A binder for the Bacillaceae DNA-processing protein DprA faces a mixed surface at this site: it must cover exposed aromatic and aliphatic side chains while accommodating the charged residues among them. The design here is a 64-residue minibinder that meets the target mainly through the first and third of its three helices. All structures and binding effects are computed, and would need confirming by experiment.

Target sequence: MNKTINSLIYKGMPIDFTNRENWVAIVGSRNATQGELNQAYYLAKRLVAAGKIVVSGLAKGIDTAAHQGAVDAGGKTIAIVNTPSLQAIYPKENRKLADDILQCGGIIYPYKDAAKEMDAGEKGMSQFSKRLIERNLLLAELCSVIVTVKDDESPITGGTKWAFNRGGELSKRLFRMDTNQKFYEFPSYEKRKIYWDMELDVEEIIQELYEVTC

Starting binder: QWNDPDWYIWILDDLADEIDAYVPELGKEVAAETEEFKREGERDPEKMKAFFSESMRRFKEAMQ

The first mutant is Trp7Asp, at a helix 1 tryptophan that rests against target Ser129. Its predicted affinity is far higher than that of the starting design. The aspartate forms a salt bridge with target Lys161 and a hydrogen bond with Trp162, so a carboxylate seems to suit this spot better than a large ring. This mutant becomes the baseline, the best design so far, on which further edits are made.

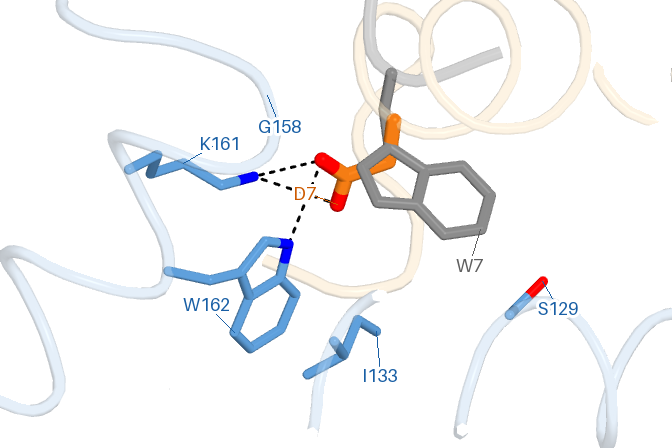
Trp7Asp near target Ser129, Lys161 and Trp162, with the old side chain gray, the new one orange and target residues blue. Here and below, any dashes link polar atoms that lie close in one sampled model; the description keeps to bonds found in a majority of the models.

Trp10Asp+Asp14Asn changes a tryptophan lying across target Leu132, Ile133, Gly158, Gly159 and Trp162, and an aspartate hydrogen-bonded to target Asn82 and Tyr90. The pair is expected to weaken the complex greatly. Asp10 only grazes the target, and Asn14 loses those hydrogen bonds. Lost aromatic burial is a plausible cause, though this mutant cannot separate the edits.

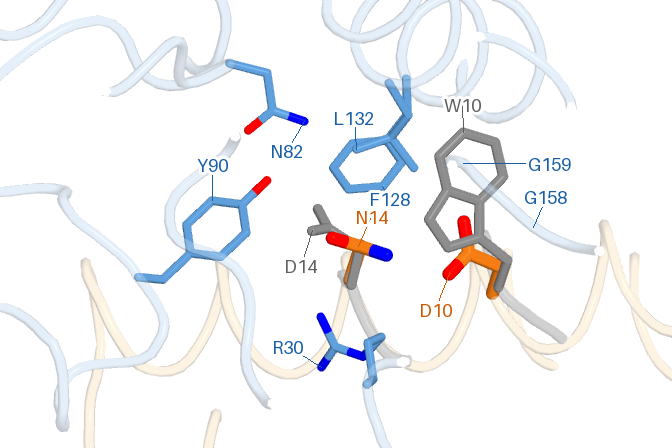
Trp10Asp+Asp14Asn with target Asn82, Tyr90, Leu132 and Gly159.

Glu18Phe replaces a helix 1 glutamate that touches target Tyr90 and pairs with Arg131, but also sits near the target's like-charged Glu117. Modelled binding is stronger than the baseline's. The ring meets target Tyr90, Ala115 and Phe128; nonpolar contact and relief from repulsion probably outweigh the lost salt bridge. The edit is carried forward.

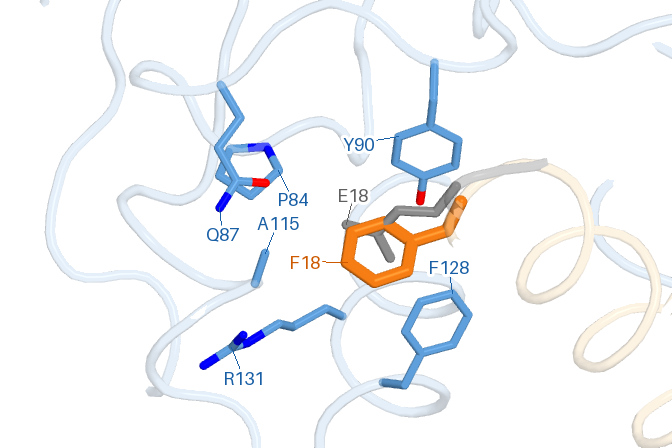
Glu18Phe among target Tyr90, Ala115, Phe128 and Arg131.

In Asp14Pro+Pro24Ile, the old aspartate contacts target Tyr90, Phe128 and Leu132, while the helix 2 proline just brushes target Lys92. Predicted affinity is far lower than the baseline's, and the mutant cannot be placed reliably on the target. Proline lacks the amide hydrogen a helix needs, so Pro14 may distort helix 1, although Ile24 could also contribute.

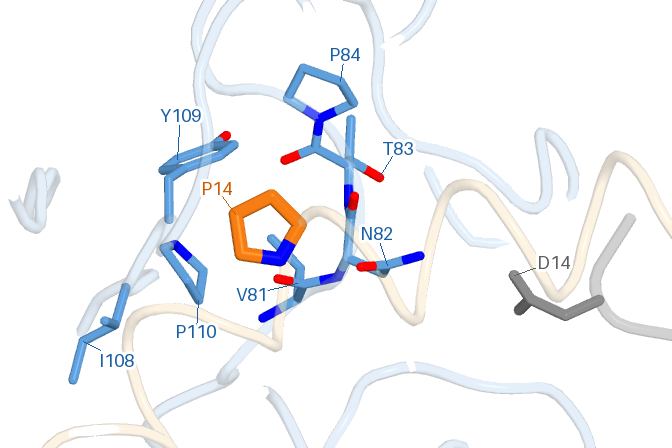
Asp14Pro, overlaid on the earlier design's pose, near target Asn82, Thr83 and Pro84.

Leu15Pro alters the next residue, which leans on target Phe128. It is expected to weaken the complex severely. Again no dependable binding arrangement emerges, consistent with proline disrupting the main binding helix as well as removing a hydrophobic contact.

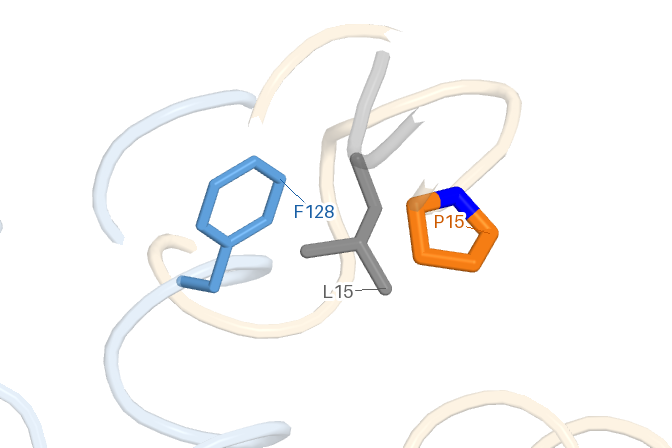
Leu15Pro, overlaid on the earlier design's pose, beside target Phe128.

Tyr8Leu+Ser53Ile changes a helix 1 tyrosine against target Met125 and a helix 3 serine against target Gly121. Computed binding is stronger than the baseline's. Leu8 hardly reaches Met125, Ile53 covers target Gly121 and Glu122, and binder Trp2 gains contact with target Ser126. The larger nonpolar surface at position 53 may help, but neither edit is tested alone. Both join the baseline.

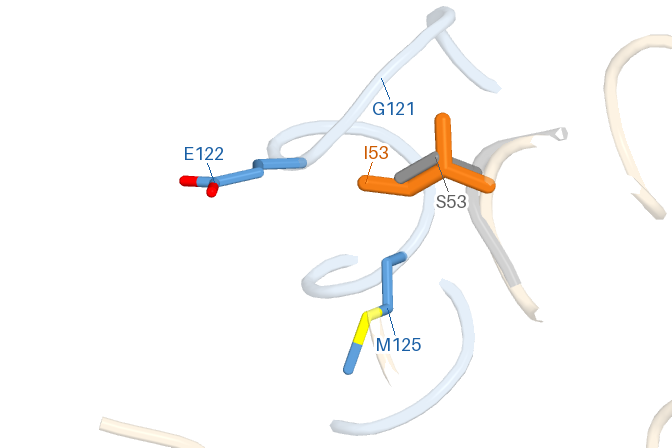
Ser53Ile beside target Gly121, Glu122 and Met125.

Asp13Glu lengthens a helix 1 side chain that lies against target Arg30. Predicted affinity is similar to the baseline's. Glu13 keeps that contact and adds a hydrogen bond to target Asn31, which perhaps gains little over bonding to water. The edit is not kept.

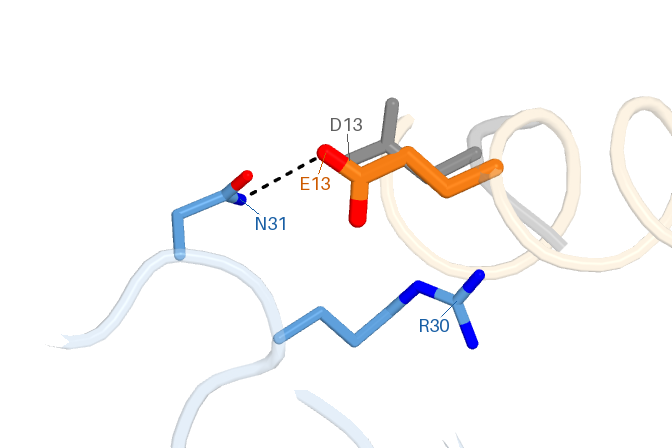
Asp13Glu with target Arg30 and Asn31.

Asp14Ala trims the aspartate that hydrogen-bonds to target Tyr90 and touches Phe128 and Leu132. The complex is expected to be about as stable as before, so Asp14 stays. Alanine loses the tyrosine but still meets the other two residues, suggesting that the carboxylate brings little net benefit.

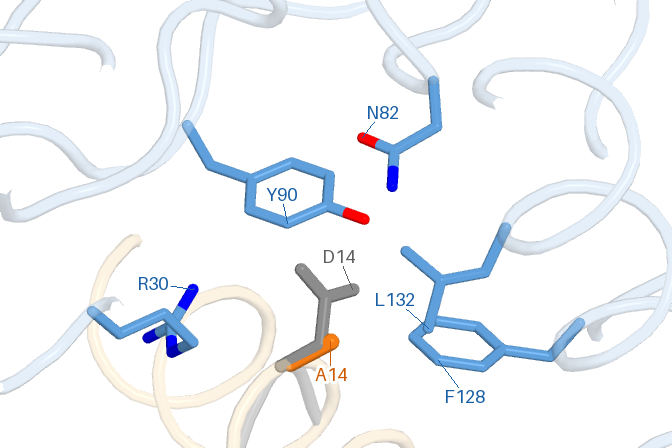
Asp14Ala with target Tyr90, Phe128 and Leu132.

Trp10Asp, now alone, replaces the ring that spans the target from Leu132 and Ile133 to Gly158, Gly159 and Trp162. Modelled binding is far weaker than the baseline's. Asp10 finds a salt bridge with target Arg30 and a hydrogen bond to the Gly159 backbone, but binder Asp17 loses its own bridge to Arg30. Glycines leave room for a broad ring to lie close, and polar bonds apparently cannot replace that fit.

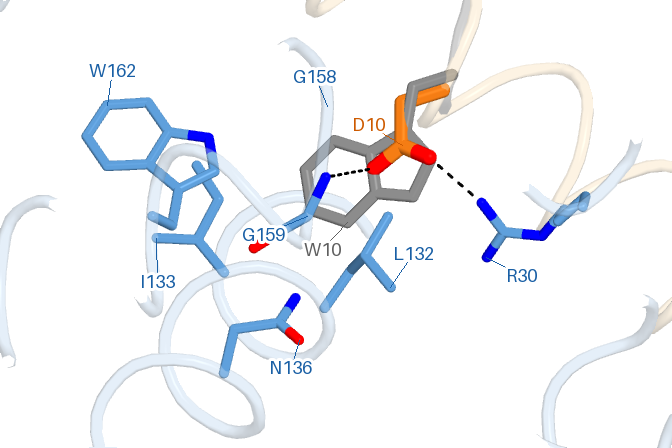
Trp10Asp with target Arg30, Leu132, Gly158, Gly159 and Trp162.

Ile11Leu swaps in an isomer where helix 1 meets target Phe128, Ser129 and Leu132. Predicted affinity is lower than the baseline's. Leucine trades Leu132 for target Met125, and binder Trp2 loses touch with target Ser126. Since both side chains are similarly hydrophobic, the position of the branch probably matters.

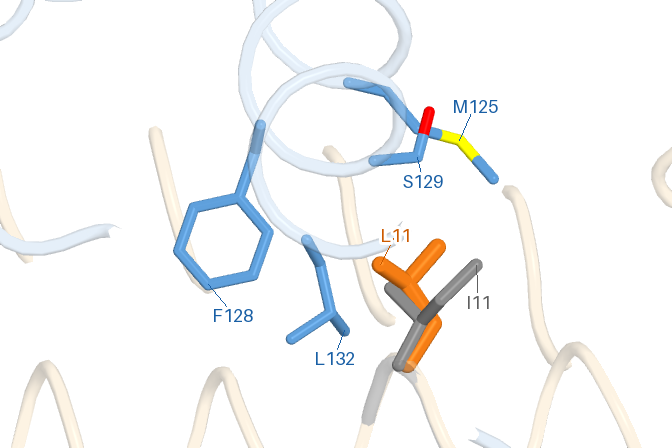
Ile11Leu among target Met125, Phe128, Ser129 and Leu132.

Asp13Asn removes the charge from the residue beside target Arg30. This is expected to leave the complex essentially unchanged. Asparagine makes the same contact, so a negative charge seems unnecessary here despite the nearby arginine.

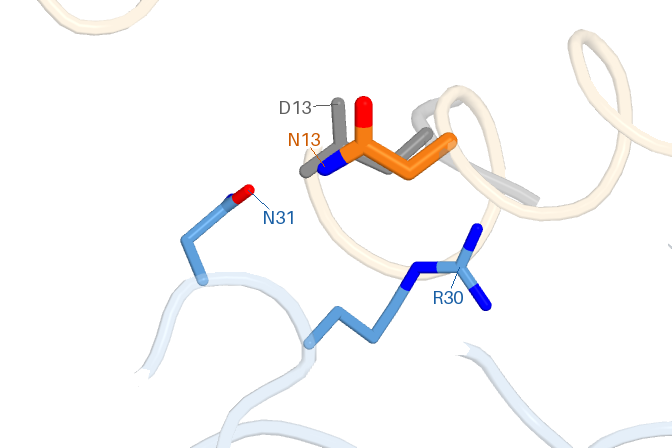
Asp13Asn with target Arg30 and Asn31.

Trp2Val+Asp13Glu combines the longer acid beside target Arg30 with an edit in the binder's N-terminal loop, where tryptophan touches target Met125, Ser126, Ser129, Lys130 and Ile133. Computed binding is on par with the baseline, which stands. Val2 only skims the surface, while Glu13 bonds to target Arg30 and Asn31. As Asp13Glu alone is neutral, Trp2 probably contributes less than its broad footprint suggests.

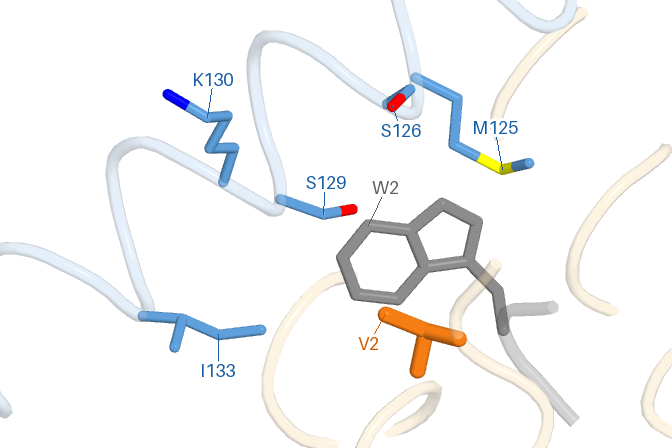
Trp2Val with target Met125, Ser126, Ser129, Lys130 and Ile133.

Asp7Lys+Asp14Leu replaces the aspartate bound to target Lys161 and Trp162 and the one bound to target Tyr90. Predicted affinity is far lower than the baseline's. Lys7 finds no lasting partner, Leu14 touches target Arg30 and Leu132, and binder Asp4 loses its salt bridge to Lys161. Reversing the charge beside that lysine is a likely cause, but the bulk of Leu14 may also cost something.

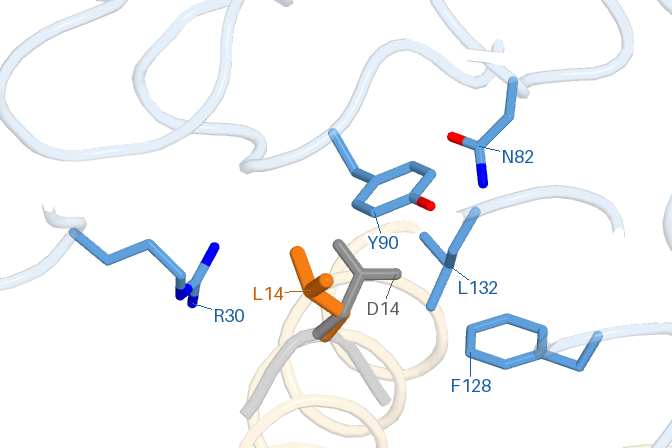
Asp14Leu with target Arg30, Tyr90, Phe128 and Leu132.

Asp13Leu puts a nonpolar side chain where aspartate touches target Arg30. It is expected to make little difference to the complex, and is not carried forward. Leucine also rests against the arginine, which suggests that this contact depends little on side-chain chemistry.

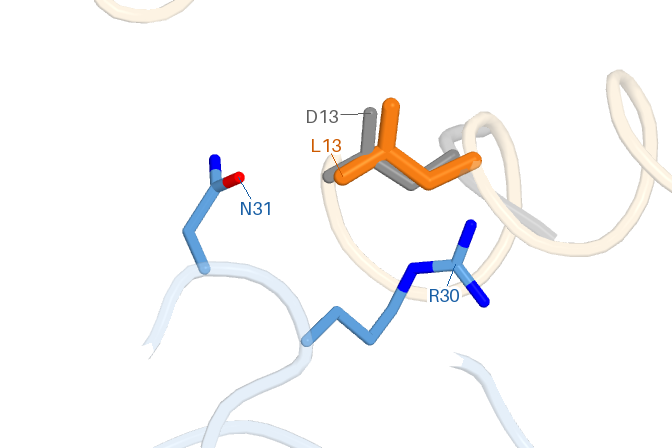
Asp13Leu with target Arg30 and Asn31.

Ile11Leu+Asp17Ser changes the isoleucine against target Phe128, Ser129 and Leu132, along with a helix 1 aspartate that bridges target Arg30 and Lys60. Modelled binding is far weaker than the baseline's. Ser17 still touches target Tyr90 and Pro91 but forms neither salt bridge, and Leu11 loses Phe128 and Leu132. The drop exceeds that of Ile11Leu alone, implying that the charge on Asp17 matters.

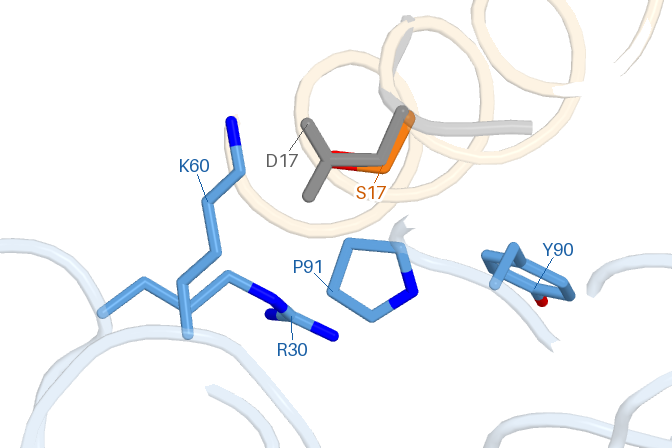
Asp17Ser with target Arg30, Lys60, Tyr90 and Pro91.

Trp2Leu shrinks the loop residue that lies along the target helix from Met125 to Ile133. Predicted affinity is similar to the baseline's, and Trp2 stays. Leucine makes only glancing contact with target Ser129 and Ile133. A mobile chain end may gain little from being held against the target.

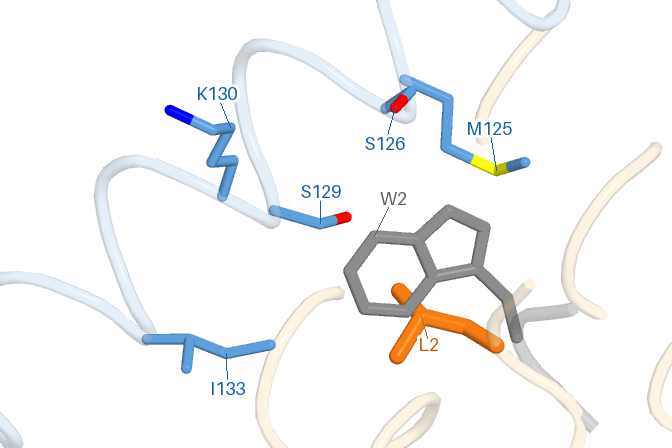
Trp2Leu with target Met125, Ser129 and Ile133.

In Asp20Glu+Lys38Leu, the helix 1 aspartate pairs with target Lys92 close to Glu93, and the helix 2 lysine scarcely reaches target Asn31. The edits are expected to weaken the complex. Glu20 loses the salt bridge yet remains near the target's glutamate, and Leu38 makes no steady contact. Repulsion without compensating attraction could explain the result, though an effect of Leu38 cannot be excluded.

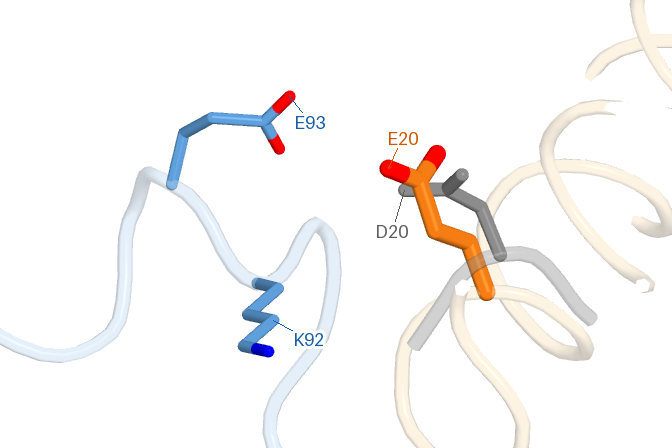
Asp20Glu beside target Lys92 and Glu93.

Trp10Ile puts a smaller hydrophobe in place of the ring covering target Leu132, Ile133, Gly158, Gly159 and Trp162. Computed binding is far weaker than the baseline's. Isoleucine reaches only Gly158 and Trp162, and binder Asp6, Asp7 and Ile11 each lose an interaction. Hydrophobicity alone appears insufficient without the breadth of the indole.

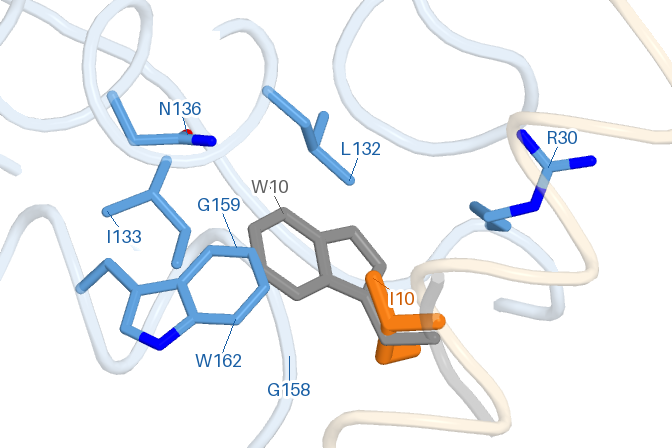
Trp10Ile with target Leu132, Ile133, Gly158 and Trp162.

The best design overall is Trp7Asp+Tyr8Leu+Glu18Phe+Ser53Ile, which is predicted to bind far more strongly than the starting binder.

Final binder: QWNDPDDLIWILDDLADFIDAYVPELGKEVAAETEEFKREGERDPEKMKAFFIESMRRFKEAMQ

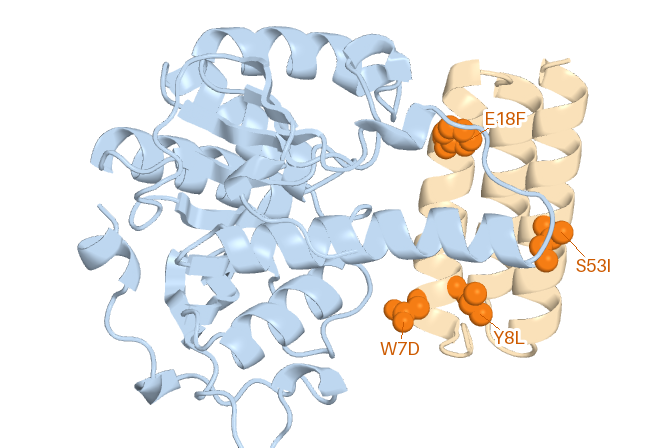
The final complex, with the target pale blue, the binder pale orange and the side chains that differ from the start as orange spheres.

For this target, the predictions favor an unbroken helix 1 with a well-fitted nonpolar face: tryptophan at position 10 over target Gly158, Gly159 and Trp162, isoleucine at 11 and leucine at 15 against target Phe128, and phenylalanine at 18 against target Tyr90 and Phe128. Around that face they favor aspartates, at 7 for target Lys161, at 17 for target Arg30 and Lys60, and less certainly at 20 for target Lys92. On helix 3, binder Phe52 covers target Met125 and Phe128, and Ile53 is favored in combination with Leu8.

Binder positions 2 and 13 tolerate the replacements tried, and 14 accepts alanine. The predictions argue against proline within helix 1, a smaller residue at 10 or leucine at 11, and probably against a positive charge at 7 or loss of the acid at 17.